# Exploring a nanobody interface with a DnaA domain-containing protein

The target is the chromosomal replication initiator DnaA C-terminal domain-containing protein from candidate division WWE3 bacterium CG10_big_fil_rev_8_21_14_0_10_32_10.

Target sequence: MITTKIPYNRKVGLNICNNFLKLIDKNNITYLDLVFKTNEREAIGRRILIIIFLLEEYSIEGIVGKLKCGKSTVSIIKKDLSLYKGSREDLLTFLAKVYYEQFGKRKTLQTGGSRTISGTKQLFGLGNHNSDDNKPVPMYRI

Starting nanobody, numbered sequentially along the chain: QVQLVESGGGLVQAEGSLRLSCLVSGDVDRFLFLGWYRQAPGKQREFVARIAFDGSIDYADSVRGRFTISKDNSKKTLYLQMGSLQPEDTAVYYCRLLARSIYWGQGTQVTVSS

Modelled complex:
Amino acid sequence: MITTKIPYNRKVGLNICNNFLKLIDKNNITYLDLVFKTNEREAIGRRILIIIFLLEEYSIEGIVGKLKCGKSTVSIIKKDLSLYKGSREDLLTFLAKVYYEQFGKRKTLQTGGSRTISGTKQLFGLGNHNSDDNKPVPMYRI
Amino acid sequence: QVQLVESGGGLVQAEGSLRLSCLVSGDVDRFLFLGWYRQAPGKQREFVARIAFDGSIDYADSVRGRFTISKDNSKKTLYLQMGSLQPEDTAVYYCRLLARSIYWGQGTQVTVSS
């Protein structure tokens, strides 16, 4: 179908974004760098973590302290999650997998990003009785 | 594959103590959350205690101060030390691991008589 003009509105914008996400794959993944700014991607990542913690039944106050995010942001996401109709276990499994995958990967080359502490915990230490899981997290500043 | 096996449940009188164990085996070396849940007859499964990926520990309000979660890395075992047990603590207790997927144990029965 040939159209001469599509008026922009919120519904059109949302549909374009959803279609982009449906069509993205390993062959065009670098298009994310153009379509999503760094701060937008960071916000999406933080929202994913908030959803994970809410599914783990953390309090709003607990999440705010852990993720350094606004209380109203967590409250809004909690409300959206309360309206979610799908399996919460399937959602949690998917989001945890998304989060887990980034900890096995090489540190990115971008400057000023998150640093130092892995977002996953080694389940049990390997090696001797004085394993690294008993050592304090390195203390340093940027 | 990953398996979680609970043990240490049983019958105990009120104000008594039990220690639950959860042996973790299989192809898993990291976690996001590792903890304990319980389900009393006719009730929904509820959170009890958890170790998060940042090392923090959290407890349900109903067990805070009475229960202690810990792990022994050499034995690949998660523990729940339960003290001052009350009849309301009667439930099947489940070990749960969230890593690349969600893993549950089969559960161990804890019964607290009055």

Every structure and binding effect described here came from computer prediction, not laboratory measurement.

## Mutant 1

With Phe31Ile, Leu34Phe, Asp54Glu and Arg100Lys in place, predicted binding stayed about level. In CDR1, Ile31 lost phenylalanine's contacts with target Lys121 and Gln122, but both it and Phe34 reached target Phe124. Glu54 in CDR2 preserved the salt bridge to target Lys66, whereas Lys100 in CDR3 lost the one to target Glu101. Gains and losses may have cancelled, and the starting design remained the baseline.

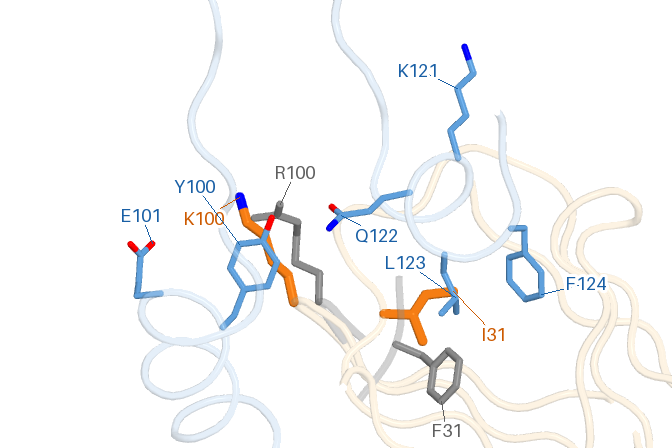
Phe31Ile and Arg100Lys with target Tyr100, Glu101, Leu123 and Phe124, showing old side chains in gray, new ones in orange and target residues in blue. These views use one predicted model apiece and draw its polar contacts as dashes; a bond that most other predictions lack is treated as absent in the text.

## Mutant 2

Asp29Phe, Arg30Phe, Arg50Asn and Ser56Met were together expected to raise affinity. In CDR2, Ser56 had hydrogen-bonded to target Lys66; the longer, greasier Met56 lay against target Phe53, Tyr58, Gly62 and Lys66. Asn50 gave up arginine's salt bridge to target Glu56 but still hydrogen-bonded to that residue.

In CDR1, Phe30 kept contact with target Tyr100 and added Phe103, while Phe29 lost a backbone bond to target Leu123 and found no lasting partner. Burying more nonpolar surface plausibly helped. All four replacements entered the baseline.

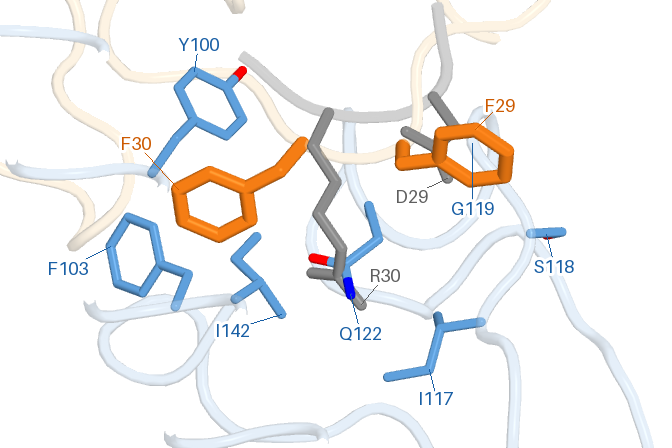
Arg30Phe and Asp29Phe with target Tyr100, Phe103 and Gln122.

## Mutant 3

Our calculations indicated that Leu32Phe, Met56Ser, Asp58Ser and Ile102Val disfavored complex formation. Leu32 had rested against target Ala96, Tyr99 and Tyr100; the bulkier phenylalanine kept Tyr99 but otherwise met Ile52 and Phe53. Ser56 surrendered methionine's packing, Ser58 traded hydrogen bonds to target Ser59 for one to the Glu57 backbone, and Val102 only grazed target Glu89 and Thr93. Poorer packing was a likely cause, though no single replacement could be blamed. Mutant 2 remained the baseline.

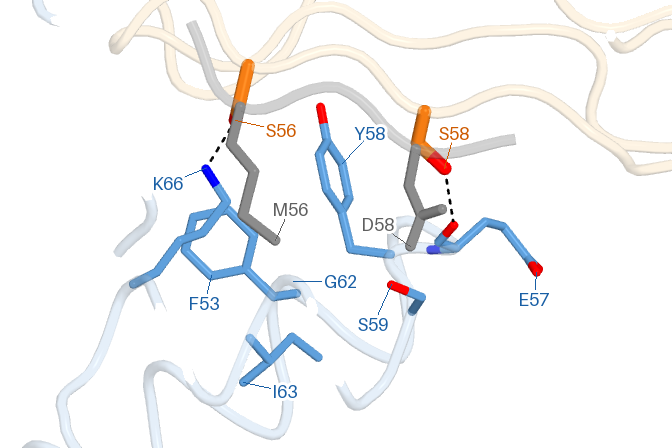
Met56Ser and Asp58Ser with target Phe53, Glu57, Tyr58, Ser59 and Lys66.

## Mutant 4

Given Asn50Arg and Met56Ser, the mutant was expected to fall short of the baseline. These reversions restored the salt bridge to target Glu56 and the hydrogen bond to target Lys66. However, methionine's packing disappeared, as did binder Phe47's contact with target Glu57 and binder Ala52's backbone bond to target Tyr58. Asn50 and Met56 thus appeared valuable as a pair, perhaps because a close fit around target Tyr58 outweighed a salt bridge. Both were retained.

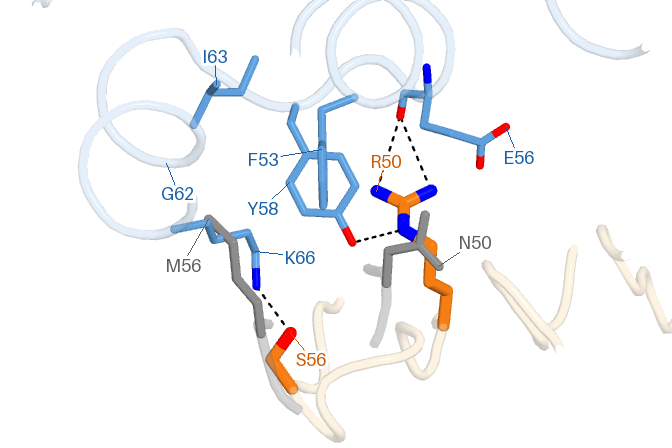
Met56Ser and Asn50Arg with target Phe53, Glu56, Tyr58 and Lys66.

## Mutant 5

With Arg96Gln and Ala99Leu in CDR3, the binder was predicted to bind far less avidly. Arg96 had formed a salt bridge with target Glu56, which neutral glutamine cannot do, and Ala99 had just brushed target Ala96. No reliable complex emerged, so lost charge pairing and crowding by leucine were only possible explanations. The baseline stood.

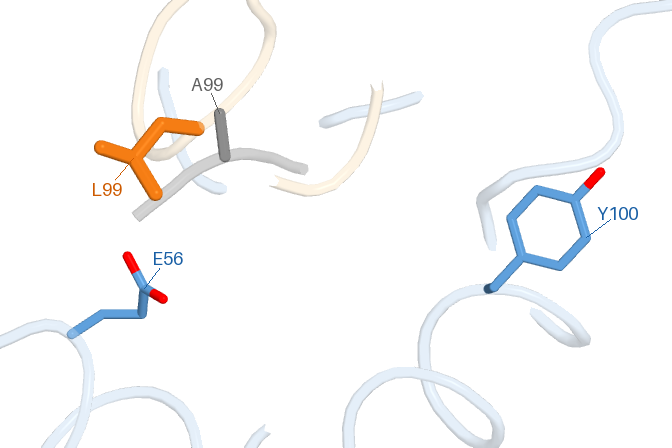
Ala99Leu with target Glu56 and Tyr100.

## Mutant 6

Leu32Met and Leu97Glu came next, giving a much looser predicted binder, with no dependable placement on the target. Methionine may have fitted less neatly than Leu32 against target Ala96, Tyr99 and Tyr100. Leu97 had no consistent target contact, so any harm from glutamate could have been indirect, through the shape of CDR3. Neither replacement was kept.

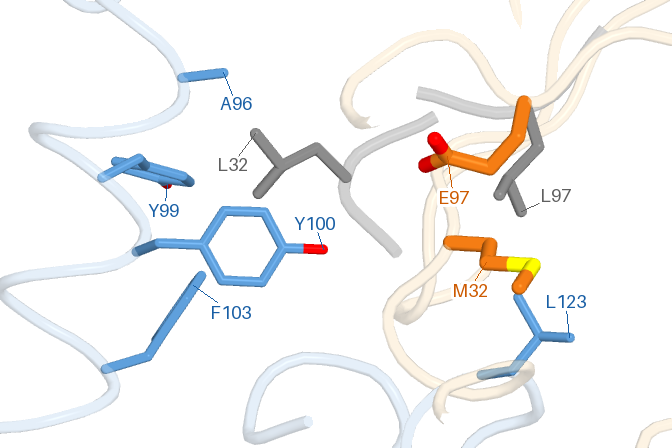
Leu32Met and Leu97Glu overlaid on the baseline's pose, with target Ala96, Tyr99, Tyr100 and Leu123.

## Mutant 7

With Leu97Tyr and Ile102Pro in place, predicted binding fell sharply and the docking became uncertain. Ile102 had leaned on target Glu89 and Thr93, and proline, which restricts the backbone and lacks an amide hydrogen, may have distorted CDR3. The contacts offered no explanation for an effect at position 97. The baseline was unchanged.

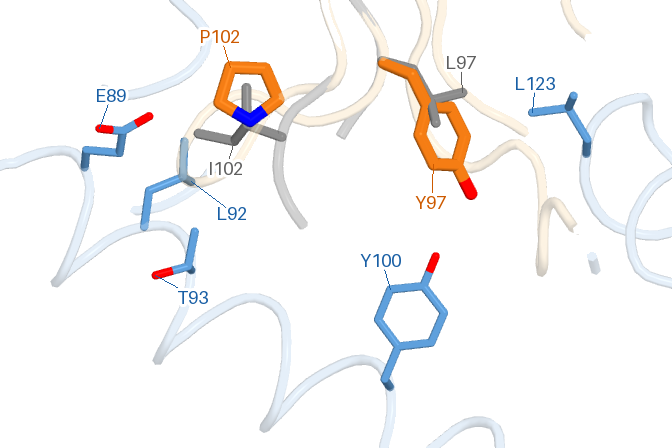
Ile102Pro and Leu97Tyr overlaid on the baseline's pose, with target Glu89, Leu92, Thr93 and Leu123.

## Mutant 8

Asn50Tyr, Asp58Gln, Leu98Val and Ile102Leu were expected to lower affinity greatly. Binder Asn50 and Asp58 had hydrogen-bonded to target Glu56 and Ser59, respectively, and longer side chains may have crowded that stretch. In CDR3, Leu98 had touched target Leu92 and Ala96, and Ile102 had met Glu89 and Thr93. Without a trustworthy complex the cause stayed open, and the mutant was dropped.

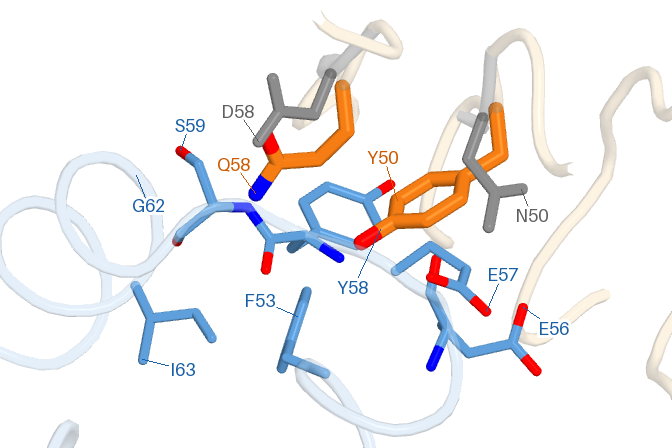
Asn50Tyr and Asp58Gln overlaid on the baseline's pose, with target Glu56, Glu57, Tyr58 and Ser59.

## Mutant 9

Our calculations indicated that Phe29Asn, Phe30Arg, Asn50Arg and Met56Ser worked against complex formation. Asn29 recovered the backbone bond to target Leu123, and Arg30 kept contact with target Tyr100 and Phe103 while adding Tyr140. Yet Arg50 and Ser56 again brought the loss of CDR2 packing seen in mutant 4. That pair could account for the decline, leaving the CDR1 contribution unclear. Mutant 2 stayed the baseline.

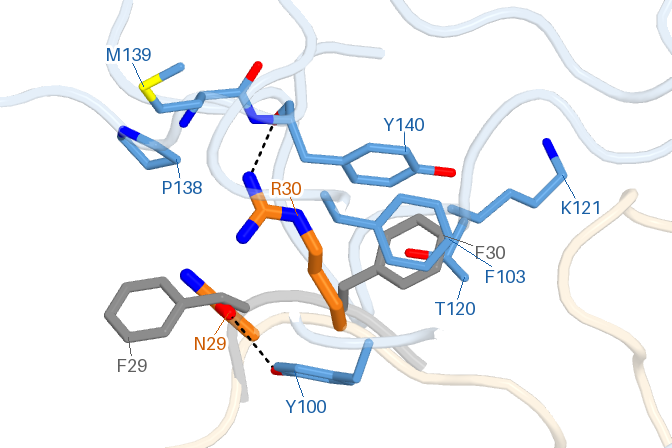
Phe30Arg and Phe29Asn with target Tyr100, Phe103 and Tyr140.

## Mutant 10

Given Leu32Ile and Leu98Gly, the mutant was expected to bind far more weakly than the baseline, and it could not be docked convincingly. Both leucines had touched target Ala96, with Leu32 also meeting target Tyr99 and Tyr100. Isoleucine branches nearer the backbone and may have fitted poorly, while glycine removed a side chain and could have loosened CDR3. Both were discarded.

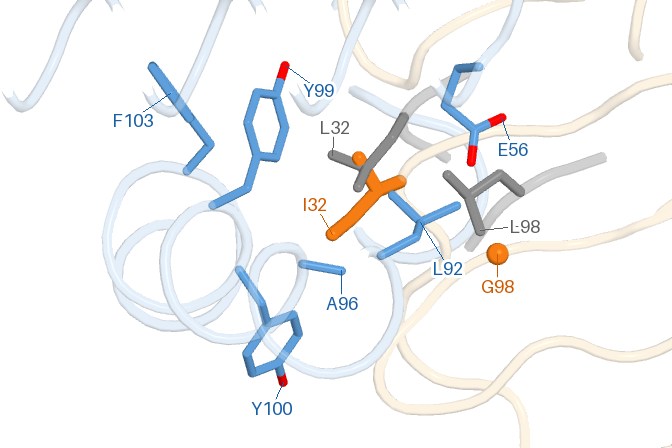
Leu32Ile and Leu98Gly with target Leu92, Ala96, Tyr99 and Tyr100.

## Mutant 11

With Phe31Tyr and Ser101Thr, the model suggested more avid binding. Tyr31 touched target Leu123 just as phenylalanine had, and Thr101 skimmed target Thr93 where serine had made no stable contact. These small differences did not explain the gain. The binder also repositioned, bringing its Leu98 against target Glu56 and its Arg100 into a salt bridge with target Glu101, which may have helped. This became the baseline.

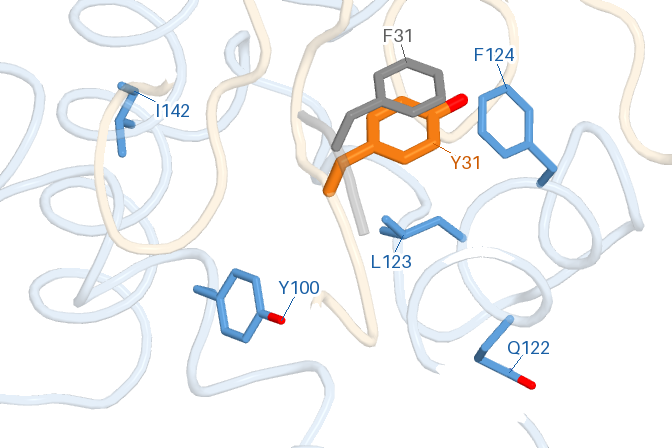
Phe31Tyr with target Gln122, Leu123 and Phe124.

## Mutant 12

Phe30Tyr and Phe33Leu yielded a far looser predicted binder, with no credible bound arrangement. Phe30 had nestled against target Tyr100, Phe103 and Leu126, where an added hydroxyl might have been awkward. Phe33 had spanned target Ile52, Phe53, Glu56 and Tyr58, a patch that leucine probably covered less well than a flat ring. Mutant 11 remained the baseline.

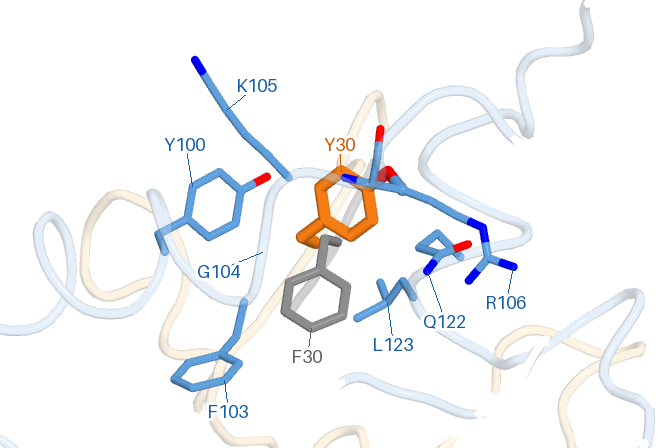
Phe30Tyr with target Tyr100, Phe103 and Gln122.

## Mutant 13

With Asp58Ser and Leu98Thr in place, predicted binding rose. Leu98 had pressed against target Glu56, Leu92 and Ala96; threonine instead hydrogen-bonded to Glu56, giving that acidic residue another polar partner. Ser58 exchanged bonds to target Ser59 for one to the Glu57 backbone and removed a negative charge near these glutamates. Binder Trp104 also gained a hydrogen bond to target Glu89.

Asp58Ser had appeared in the unsuccessful mutant 3 too, so its own contribution remained uncertain. Both replacements joined the baseline.

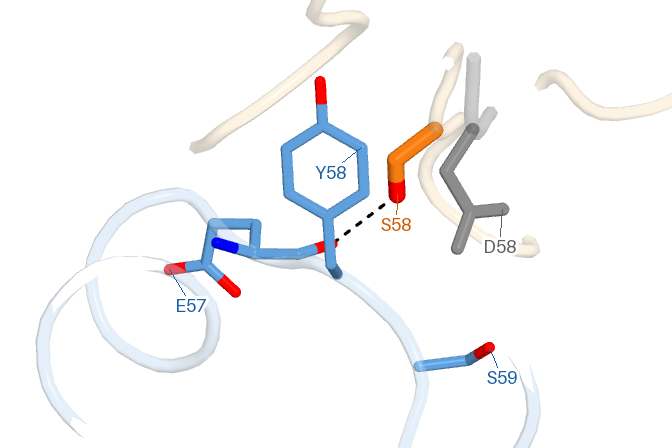
Asp58Ser with target Glu57, Tyr58 and Ser59.

## Mutant 14

Leu32Tyr, Ser58Trp, Arg96Glu and Arg100Lys were expected to reduce affinity drastically, and no reliable complex was found. Glu96 put a negative charge where arginine had paired with target Glu56, probably causing repulsion. Tyr32 and Trp58 added bulk near target Tyr99 and Tyr58, respectively. Lys100 may have lost the salt bridge to target Glu101, although mutant 1 had tolerated that. None was carried forward.

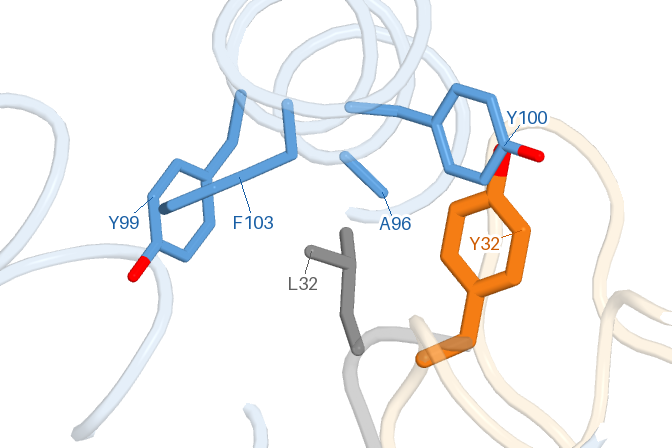
Leu32Tyr overlaid on the baseline's pose, with target Ala96, Tyr99, Tyr100 and Phe103.

## Mutant 15

Our calculations indicated that Phe33Ile and Phe53Leu strongly disfavored complex formation. Ile33 still met target Phe53 and Glu56 but no longer reached Ile52 or Tyr58. Binder Phe53 had lain against target Tyr99, Phe103 and Leu126, whereas leucine touched only Leu123. As the binder moved, its Leu32 also lost target Tyr100 and Phe103. The smaller side chains apparently left these aromatic patches poorly covered, and the baseline held.

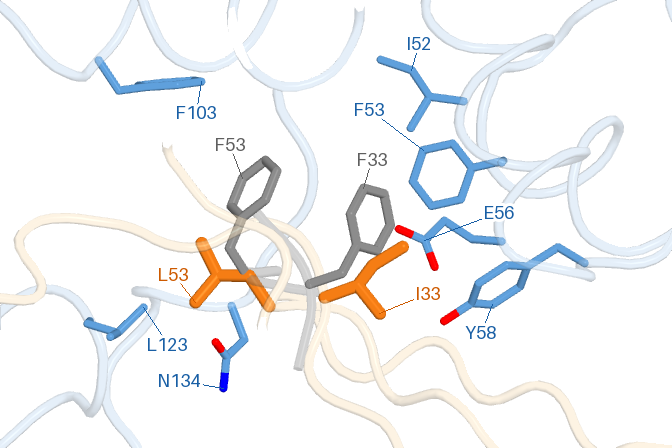
Phe33Ile and Phe53Leu with target Ile52, Phe53, Tyr58, Phe103 and Leu123.

## The resulting design

Mutant 13 was the best overall, predicted to bind far better than the start and with a confidently modelled interface. It carried Asp29Phe, Arg30Phe, Phe31Tyr, Arg50Asn, Ser56Met, Asp58Ser, Leu98Thr and Ser101Thr.

Final sequence: QVQLVESGGGLVQAEGSLRLSCLVSGDVFFYLFLGWYRQAPGKQREFVANIAFDGMISYADSVRGRFTISKDNSKKTLYLQMGSLQPEDTAVYYCRLTARTIYWGQGTQVTVSS

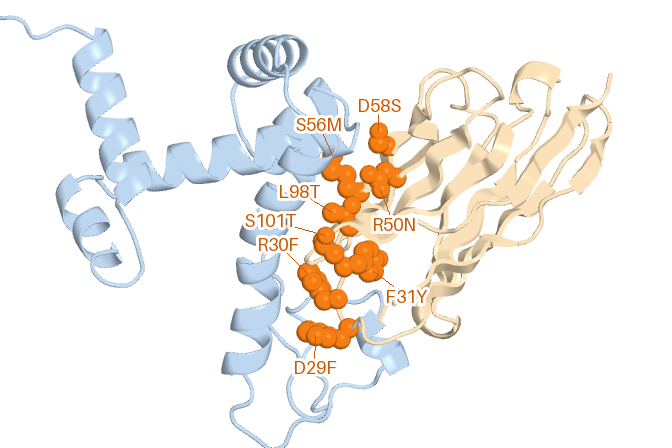
The final complex, with the target pale blue, the binder pale orange and side chains that differ from the start as orange spheres.

## What this target wants

The predictions favored well-fitted hydrophobic side chains against the target's aromatic surfaces. Binder Phe30, Leu32 and Phe53 covered the patch formed by target Tyr99, Tyr100 and Phe103, while binder Phe33 and Met56 covered target Phe53 and Tyr58. Binder Tyr31 and nearby framework residues met target Leu123 and Phe124.

Around this core, the models favored polar partners. Target Glu56 engaged binder Asn50, Arg96 and Thr98, and the target Glu57 backbone bonded to a small serine at binder position 58. Binder Arg100 paired with target Glu101, and an acidic side chain at binder position 54 paired with target Lys66.

The predictions argued against swapping the rings at binder positions 33 and 53 for aliphatic side chains, replacing Leu32 or Leu97, removing the positive charge at 96, or restoring Arg50 with Ser56. Bulky residues at 58, glycine at 98 and proline at 102 also appeared only in mutants with weaker predicted binding. Since every mutant combined replacements, these preferences are inferences about individual positions.